Designing a minibinder against a Streptomyces response regulator receiver domain

A tryptophan on a loop is the landmark of this site, which lies on a response regulator receiver domain-containing protein from Streptomyces sp. Ag82_O1-15. Beside it, helices and strands form a largely nonpolar surface bordered by charged side chains. The binder has 64 residues and three helices. All structures and outcomes here come from a computer model judging predicted interfaces, and none has been measured.

Target sequence: MTATSPEGHTGLLRPEGSPVRVLIVEDEPAMAELLSTALGYEGWQTRSVGDAGTAIQAACEFGPDVVVLDMMLPHLDGPTVLRKLRTDLPGVPLLVLSATAKEDVEDRIAGLLRGEDD

Starting binder: MKFNKKELEEILREIVRLLAKSPSKENFDFFSFFLNGIKFIIENPEKQEEQIKLFKEYIKKRKQ

The predicted pose of the binder on its target:
């Protein structure tokens, strides 16, 4: 482990001190690049695939600690890929991107900003 | 209109730092929903200021 400076990225989720590995399953280049760049700045390793057909193999080869899965990919049977990833990578967080999830974020942030339910 | 890549990168880095300090299910779930917000901005850049304001307010609250 490097010095405990405020960079914040090398003292993270992995017990052995190696970088967190994030598999990005996303065919939108702007999103994939943004994730790769930002996570890389924080010291995490990323690998991106734009095709659901390669996602399972990439997961096996890369050994991710976190998977970002875009359910809106073309040619994707998202539920099948999701189930396979849960089977092959038990306990690995799957961060799912779908059209309906963004409404929940706005509701959660609005609730936090109100603070009425303390 | 184009989305502000630098600003989204900075916000994403702040969220990742929050997750790194407290890797809870709640923070992973928020990270997932935040990523959906970024994708929404990429697809709808005219709405980016509204979404960015919400994310910045969340980050500010979490830093308290």
């Amino acid at each position: 482990m490097t010095a405990t400076s405020p960079e914040g990225h090398t003292g993270l989720l992995r017990p052995e001190g190696s970088p967190v590995r994030v598999l990005i399953v996303e065919d939108e280049p702007a999103m994939a690049e943004l994730l790769s760049t930002a996570l890389g700045y924080e010291g995490w390793q990323t690998r991106s695939v734009g095709d659901a057909g390669t996602a399972i193999q990439a997961a096996c080869e890369f050994g991710p600690d976190v998977v970002v899965l875009d359910m809106m990919l073309p040619h994707l049977d998202g539920p099948t890929v999701l189930r396979k990833l849960r089977t092959d990578l038990p306990g690995v967080p799957l961060l799912v991107l779908s059209a309906t999830a963004k409404e929940d974020v706005e509701d959660r942030i609005a609730g936090l900003l109100r603070g009425e339910d303390d | 209109m184009k989305f502000n890549k630098k600003e989204l990168e900075e916000i994403l880095r702040e969220i990742v730092r929050l997750l790194a300090k407290s890797p809870s299910k709640e923070n992973f779930d928020f990270f997932s929903f935040f990523l959906n917000g970024i994708k929404f901005i990429i697809e709808n850049p005219e709405k980016q200021e509204e979404q960015i304001k919400l994310f910045k307010e969340y980050i500010k609250k979490r830093k308290q």

Each design is compared with the parent sequence, meaning the best one so far. Changes always refer to the binder.

1. The Phe33Met and Leu35Val variant is predicted to lose affinity for the target. In the parent sequence, both residues lie on the second helix: Phe33 rests against target Val105 and Arg108, and Leu35 against target Met31, Leu35 and Val68. The variant has no reliable modelled placement. Losing an aromatic ring or shortening the leucine could each weaken packing, and neither change is kept.

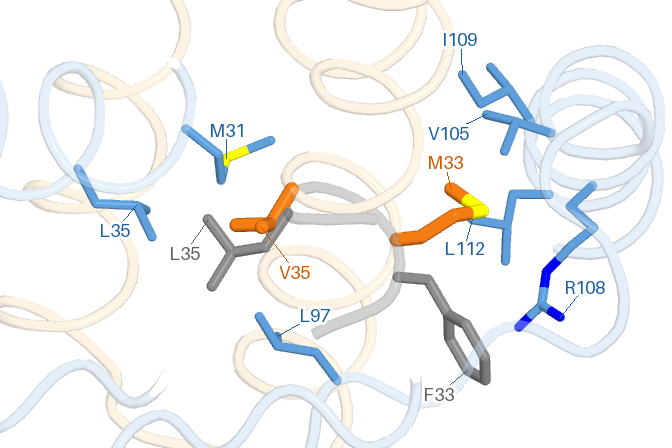
Leu35Val and Phe33Met near target Met31, Leu35, Val105 and Arg108, with old side chains gray, new ones orange and target residues blue. Dashes in these pictures mark polar contacts in a single prediction; the description keeps to bonds found in a majority of the models.

2. The Phe34Asn variant, set against the parent sequence, is a much weaker binder in the prediction. Phe34, on the second helix, has no consistent contact with the target, so contacts do not explain why the variant fails to dock convincingly. Perhaps the ring supports the binder's own fold, which a small polar amide would do poorly. Phe34 stays.

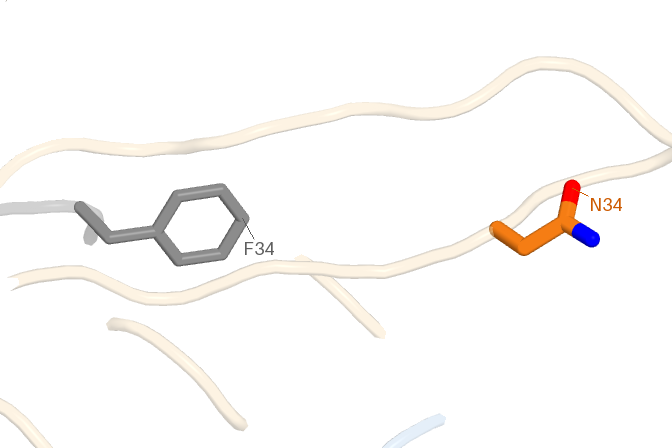
Phe34Asn, with no target residue close enough to be drawn.

3. Leu12Tyr with Phe55Lys leaves the binder's predicted hold far looser. Binder Leu12, on the first helix, nestles against target Leu34, Leu35 and Ala38, while Phe55, on the third, covers target Ile109. The variant's position is uncertain. A bulkier ring at one nonpolar patch and a charge at the other are both plausible causes, and both changes are dropped.

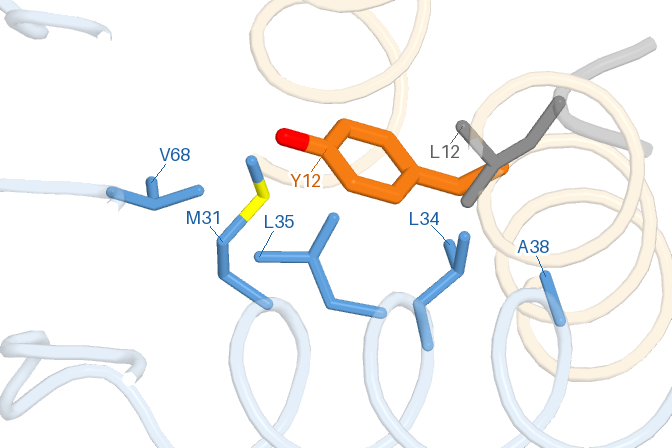
Leu12Tyr near target Met31, Leu34, Leu35, Ala38 and Val68.

4. The Lys5Arg and Leu12Phe variant is expected to lose affinity. Lys5, on the first helix, forms a salt bridge with target Glu33, and arginine retains the charge this requires. The model finds no dependable arrangement for the variant. With an aromatic ring at binder position 12 again accompanying a loss, crowding there is a reasonable suspicion, though unproven. The parent sequence stands.

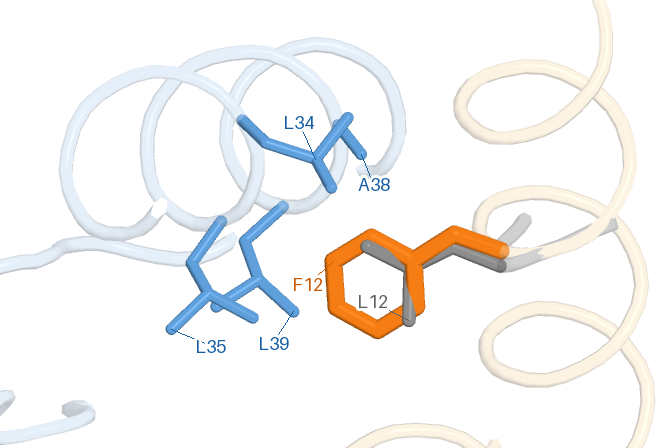
Leu12Phe near target Leu34, Leu35, Ala38 and Leu39.

5. The Leu35Ile variant is modelled as a weaker binder than the parent sequence. Leucine here reaches target Met31, Leu35 and Val68, whereas the isoleucine variant cannot be placed with confidence. The two side chains are isomers, so shape is the likely issue: isoleucine, like valine, branches next to the backbone and suits a helix less well. Leucine is retained.

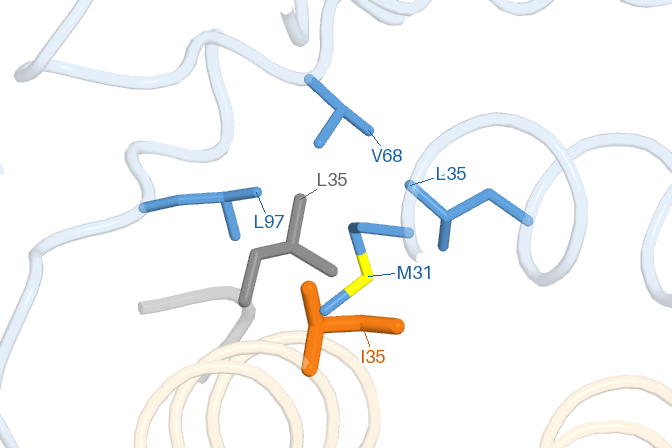
Leu35Ile near target Met31, Leu35, Val68 and Leu97.

6. Val16Ala leaves the computed hold on the target tighter. On the first helix, valine touches target Leu39, Glu42 and Trp44, while alanine keeps only Trp44. Elsewhere, binder Glu9 gains target Ala38 and binder Leu35 gains target Leu95. A smaller side chain may let the binder settle more snugly, even as that residue itself touches less. This design becomes the parent sequence.

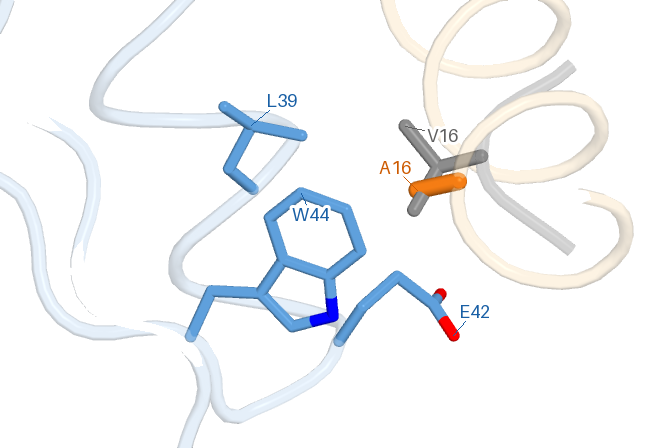
Val16Ala near target Leu39, Glu42 and Trp44.

7. The Ala16Leu and Tyr58Trp variant is predicted to lose a great deal of affinity. Leu16 reaches target Leu39 and Glu42 as well as Trp44, but binder Arg13 loses its salt bridge to Glu42, and binder Glu9 and Ser32 leave target Ala38 and Leu95. On the third helix, Tyr58 lies against target Leu112 and Leu113, whereas tryptophan finds no stable partner. Bulk at 16 may prop the interface open, though either change could be responsible. Neither is carried forward.

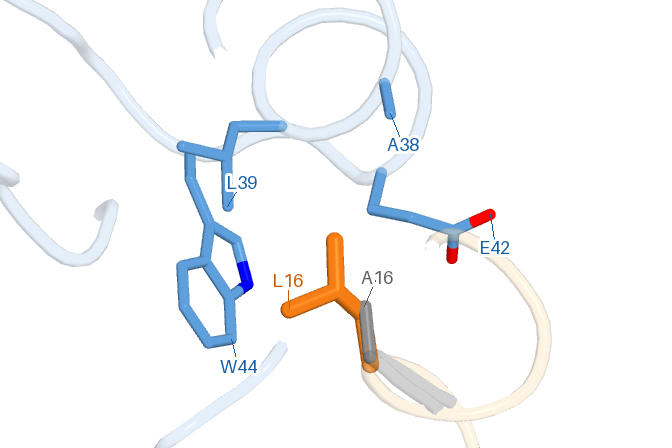
Ala16Leu near target Ala38, Leu39, Glu42 and Trp44.

8. The Glu9Ile and Tyr58Leu variant, set against the parent sequence, is a stronger predicted binder. Glu9, on the first helix, touches target Thr37 and Ala38; isoleucine adds Leu34 and Tyr41, plausibly because this mostly nonpolar surface prefers hydrocarbon to a carboxylate. Binder Phe3 and Lys5 also pick up target Leu34, though Ile38 lets go of it. Leu58 keeps target Leu112 and gives up Leu113. The credit cannot be divided, and both changes join the parent sequence.

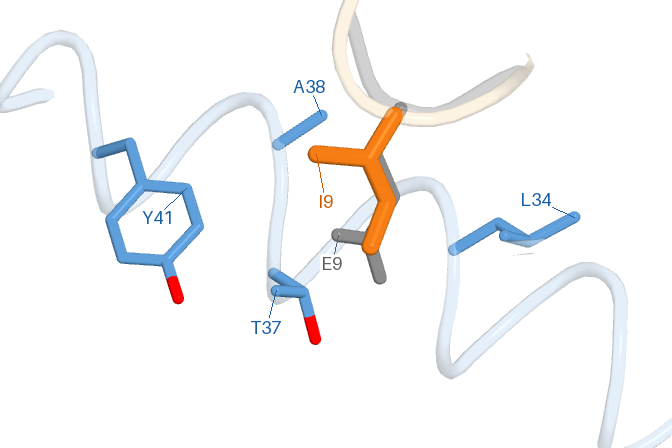
Glu9Ile near target Leu34, Thr37, Ala38 and Tyr41.

9. Arg17Glu with Leu35Ile leaves the modelled hold much looser. Arg17, on the first helix, forms a salt bridge with target Glu42, and glutamate puts a negative charge beside that acid instead. Ile35 retains target Met31, Leu35, Val68 and Leu97 but loses Leu95. Since Leu35Ile is unfavorable alone in design 5, repulsion probably adds to an existing packing penalty. Both changes are discarded.

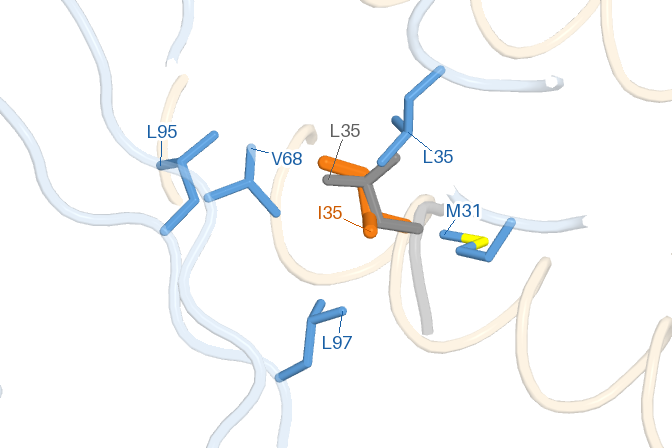
Leu35Ile near target Met31, Leu35, Val68, Leu95 and Leu97.

10. The Arg13Glu and Ile38Leu variant is expected to lose affinity for the target. Glu13 still lies against target Ala38 and Tyr41, but the arginine's salt bridge to Glu42 gives way to like charges at close range. On the second helix, Leu38 keeps target Met31 and adds Leu34, and the third helix gains some packing too. Repulsion seems to outweigh these additions, although the leucine is not tested alone. The parent sequence is unchanged.

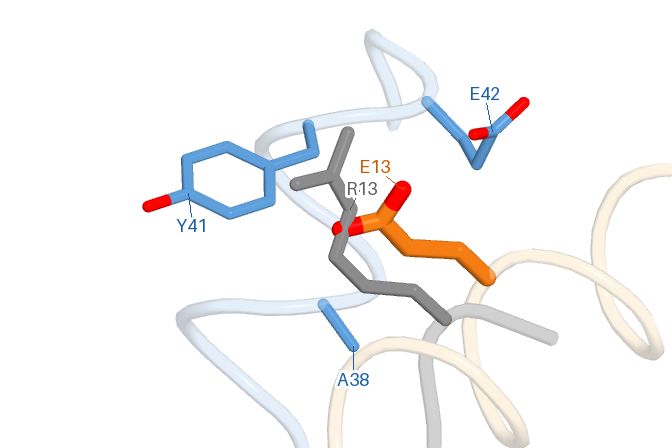
Arg13Glu near target Ala38, Tyr41 and Glu42.

11. The Pro23Glu and Leu35Pro variant is, by prediction, a far weaker binder than the parent sequence. Pro23 sits in a loop with no steady hold on the target, while binder Leu35 fits among target Met31, Leu35, Val68, Leu95 and Leu97. No trustworthy complex emerges. Proline at 35 is the likelier cause, since it shortens the side chain and removes a backbone hydrogen bond donor within a helix. Neither change is adopted.

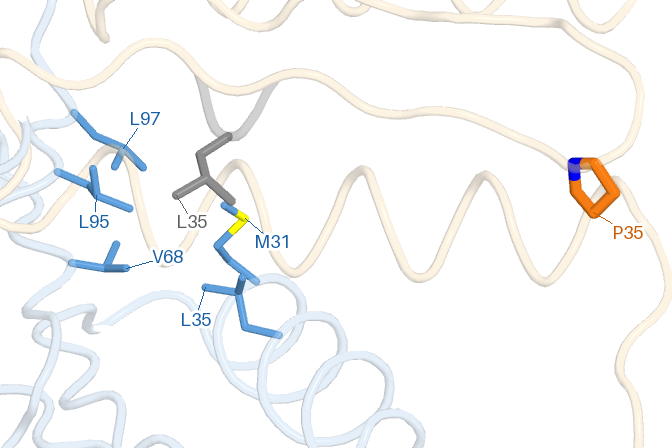
Leu35Pro near target Met31, Leu35, Val68, Leu95 and Leu97.

12. Ile9Leu with Arg13Tyr leaves the predicted hold far looser. Leu9 keeps target Leu34, Thr37 and Ala38 but misses Tyr41. Tyr13 touches only Tyr41, giving up the arginine's contact with Ala38 and its salt bridge to Glu42. Binder Arg17 loses its bridge to Glu42 as well. Leaving that acid unpaired may be costly even without repulsion, although the altered shape at 9 could contribute. Ile9 and Arg13 remain.

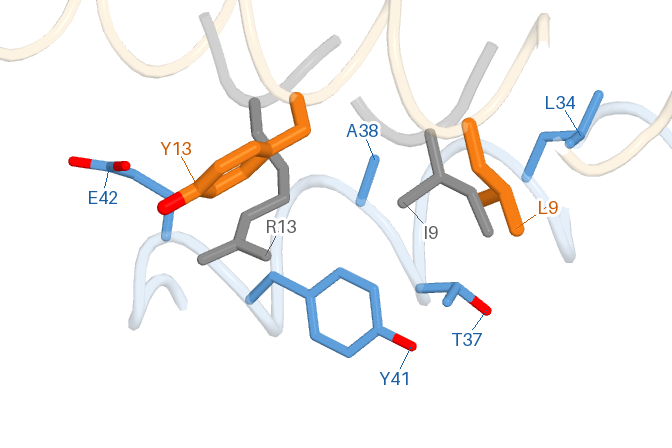
Ile9Leu and Arg13Tyr near target Leu34, Thr37, Ala38, Tyr41 and Glu42.

13. The Lys5Arg and Leu19Val variant is predicted to gain affinity. Arg5 preserves the lysine's salt bridge to target Glu33 and its contact with Leu34. Late in the first helix, Leu19 rests on target Leu12, while valine only grazes that residue and Trp44. These contacts offer no clear reason for the gain. Arginine at 5 is evidently tolerated here, which points further toward Leu12Phe as the problem in design 4. Both changes enter the parent sequence.

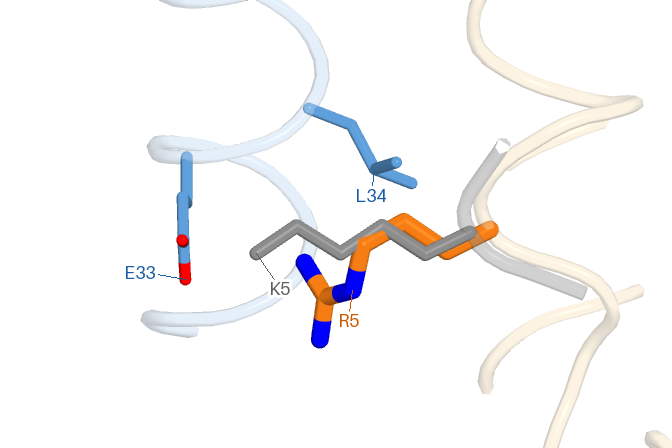
Lys5Arg near target Glu33 and Leu34.

14. The Phe28Trp variant, set against the parent sequence, is a roughly equivalent binder in the model. Phe28, on the second helix, contacts target Leu12, Pro93 and Leu95. The larger ring keeps these and adds Trp44 and Val66, and binder Ser32 gains target Leu95. There appears to be room for either aromatic, but the broader contact brings no clear benefit. Phenylalanine stays.

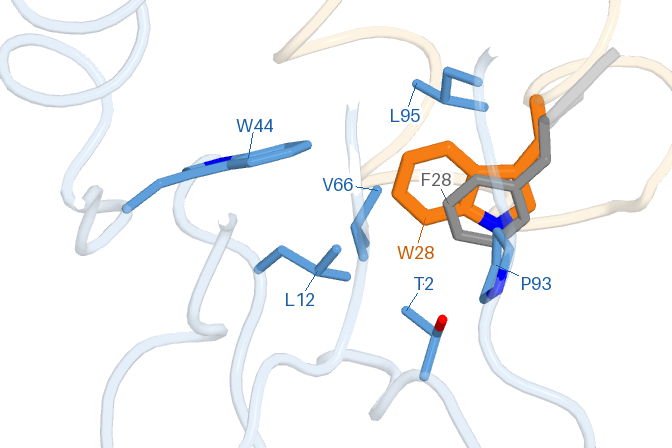
Phe28Trp near target Leu12, Trp44, Val66, Pro93 and Leu95.

15. Pro23Asp with Leu54Ala leaves the computed hold about as it was. In the current parent sequence, Pro23 touches target Leu12 and Leu13, and aspartate keeps only Leu13. On the third helix, alanine retains the leucine's contact with target Ile109 but loses Leu113. These outlying contacts seem to matter little, unless the two changes offset each other. The parent sequence is kept.

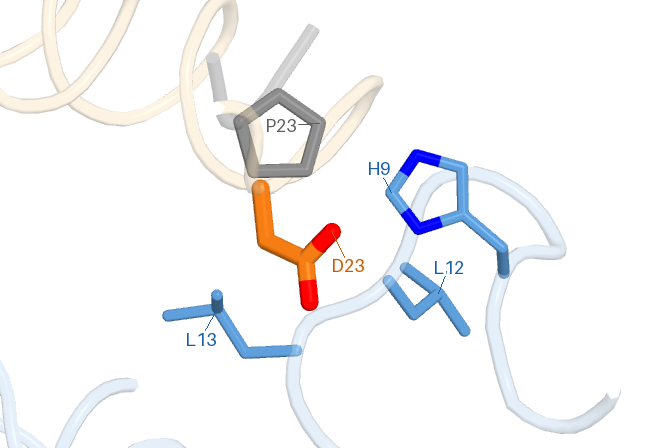
Pro23Asp near target His9, Leu12 and Leu13.

16. The Ser32Glu and Phe40Ile variant is expected to gain affinity for the target. Both positions are on the second helix. Ser32 merely brushes target Leu95 and Val96, whereas the longer glutamate lies against both and hydrogen bonds to the Val96 backbone. Phe40 hardly meets target Lys102 and Glu106, whereas isoleucine settles against them and Val105. Either improved fit could account for the gain, and both changes are kept.

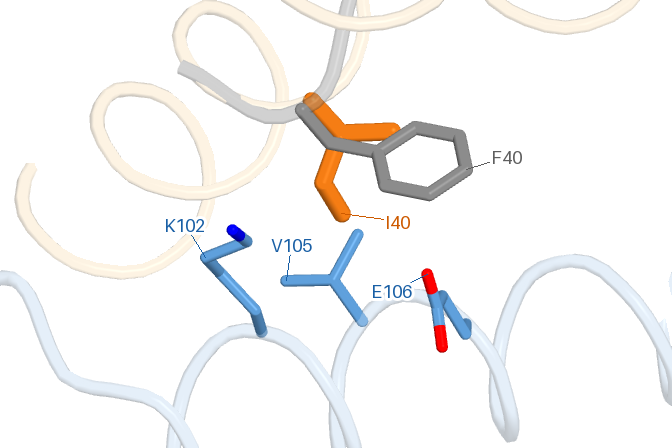
Phe40Ile near target Lys102, Val105 and Glu106.

The best design overall is design 16, which carries Lys5Arg, Glu9Ile, Val16Ala, Leu19Val, Ser32Glu, Phe40Ile and Tyr58Leu. It is predicted to bind far better than the starting binder, with a confidently modelled interface.

Final binder: MKFNRKELIEILREIARLVAKSPSKENFDFFEFFLNGIKIIIENPEKQEEQIKLFKELIKKRKQ

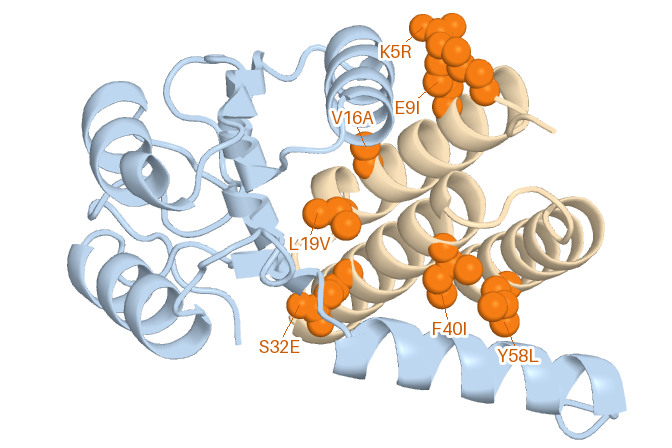
The final complex, with the target pale blue, the binder pale orange and side chains that differ from the start as orange spheres.

What does this target want from a binder? The predictions favor a closely fitted nonpolar center. Binder position 35 prefers leucine against target Met31, Leu35, Val68 and Leu95. Leucine at 12 and isoleucine at 9 cover the target helix from Leu34 to Tyr41, and a small alanine at 16 suits target Trp44. Position 28 accepts phenylalanine or tryptophan, and Phe34 is worth keeping despite lacking a steady target contact. Aliphatic residues at 40 and 58 meet the helix bearing target Val105 and Leu112, though each is supported only as part of a paired change.

Around that center, the predictions favor positive charge facing the target's acids: arginines at 13 and 17 for Glu42, and a basic residue at 5 for Glu33. The best design also pairs binder Lys39 with target Glu26 and Asp70, and hydrogen bonds to the target backbone through Glu32 and Asn36. They disfavor isoleucine at 35 and asparagine at 34 and, on the evidence of paired changes, valine or proline at 35, aromatic rings at 12, extra bulk at 16, and acids at 13 or 17.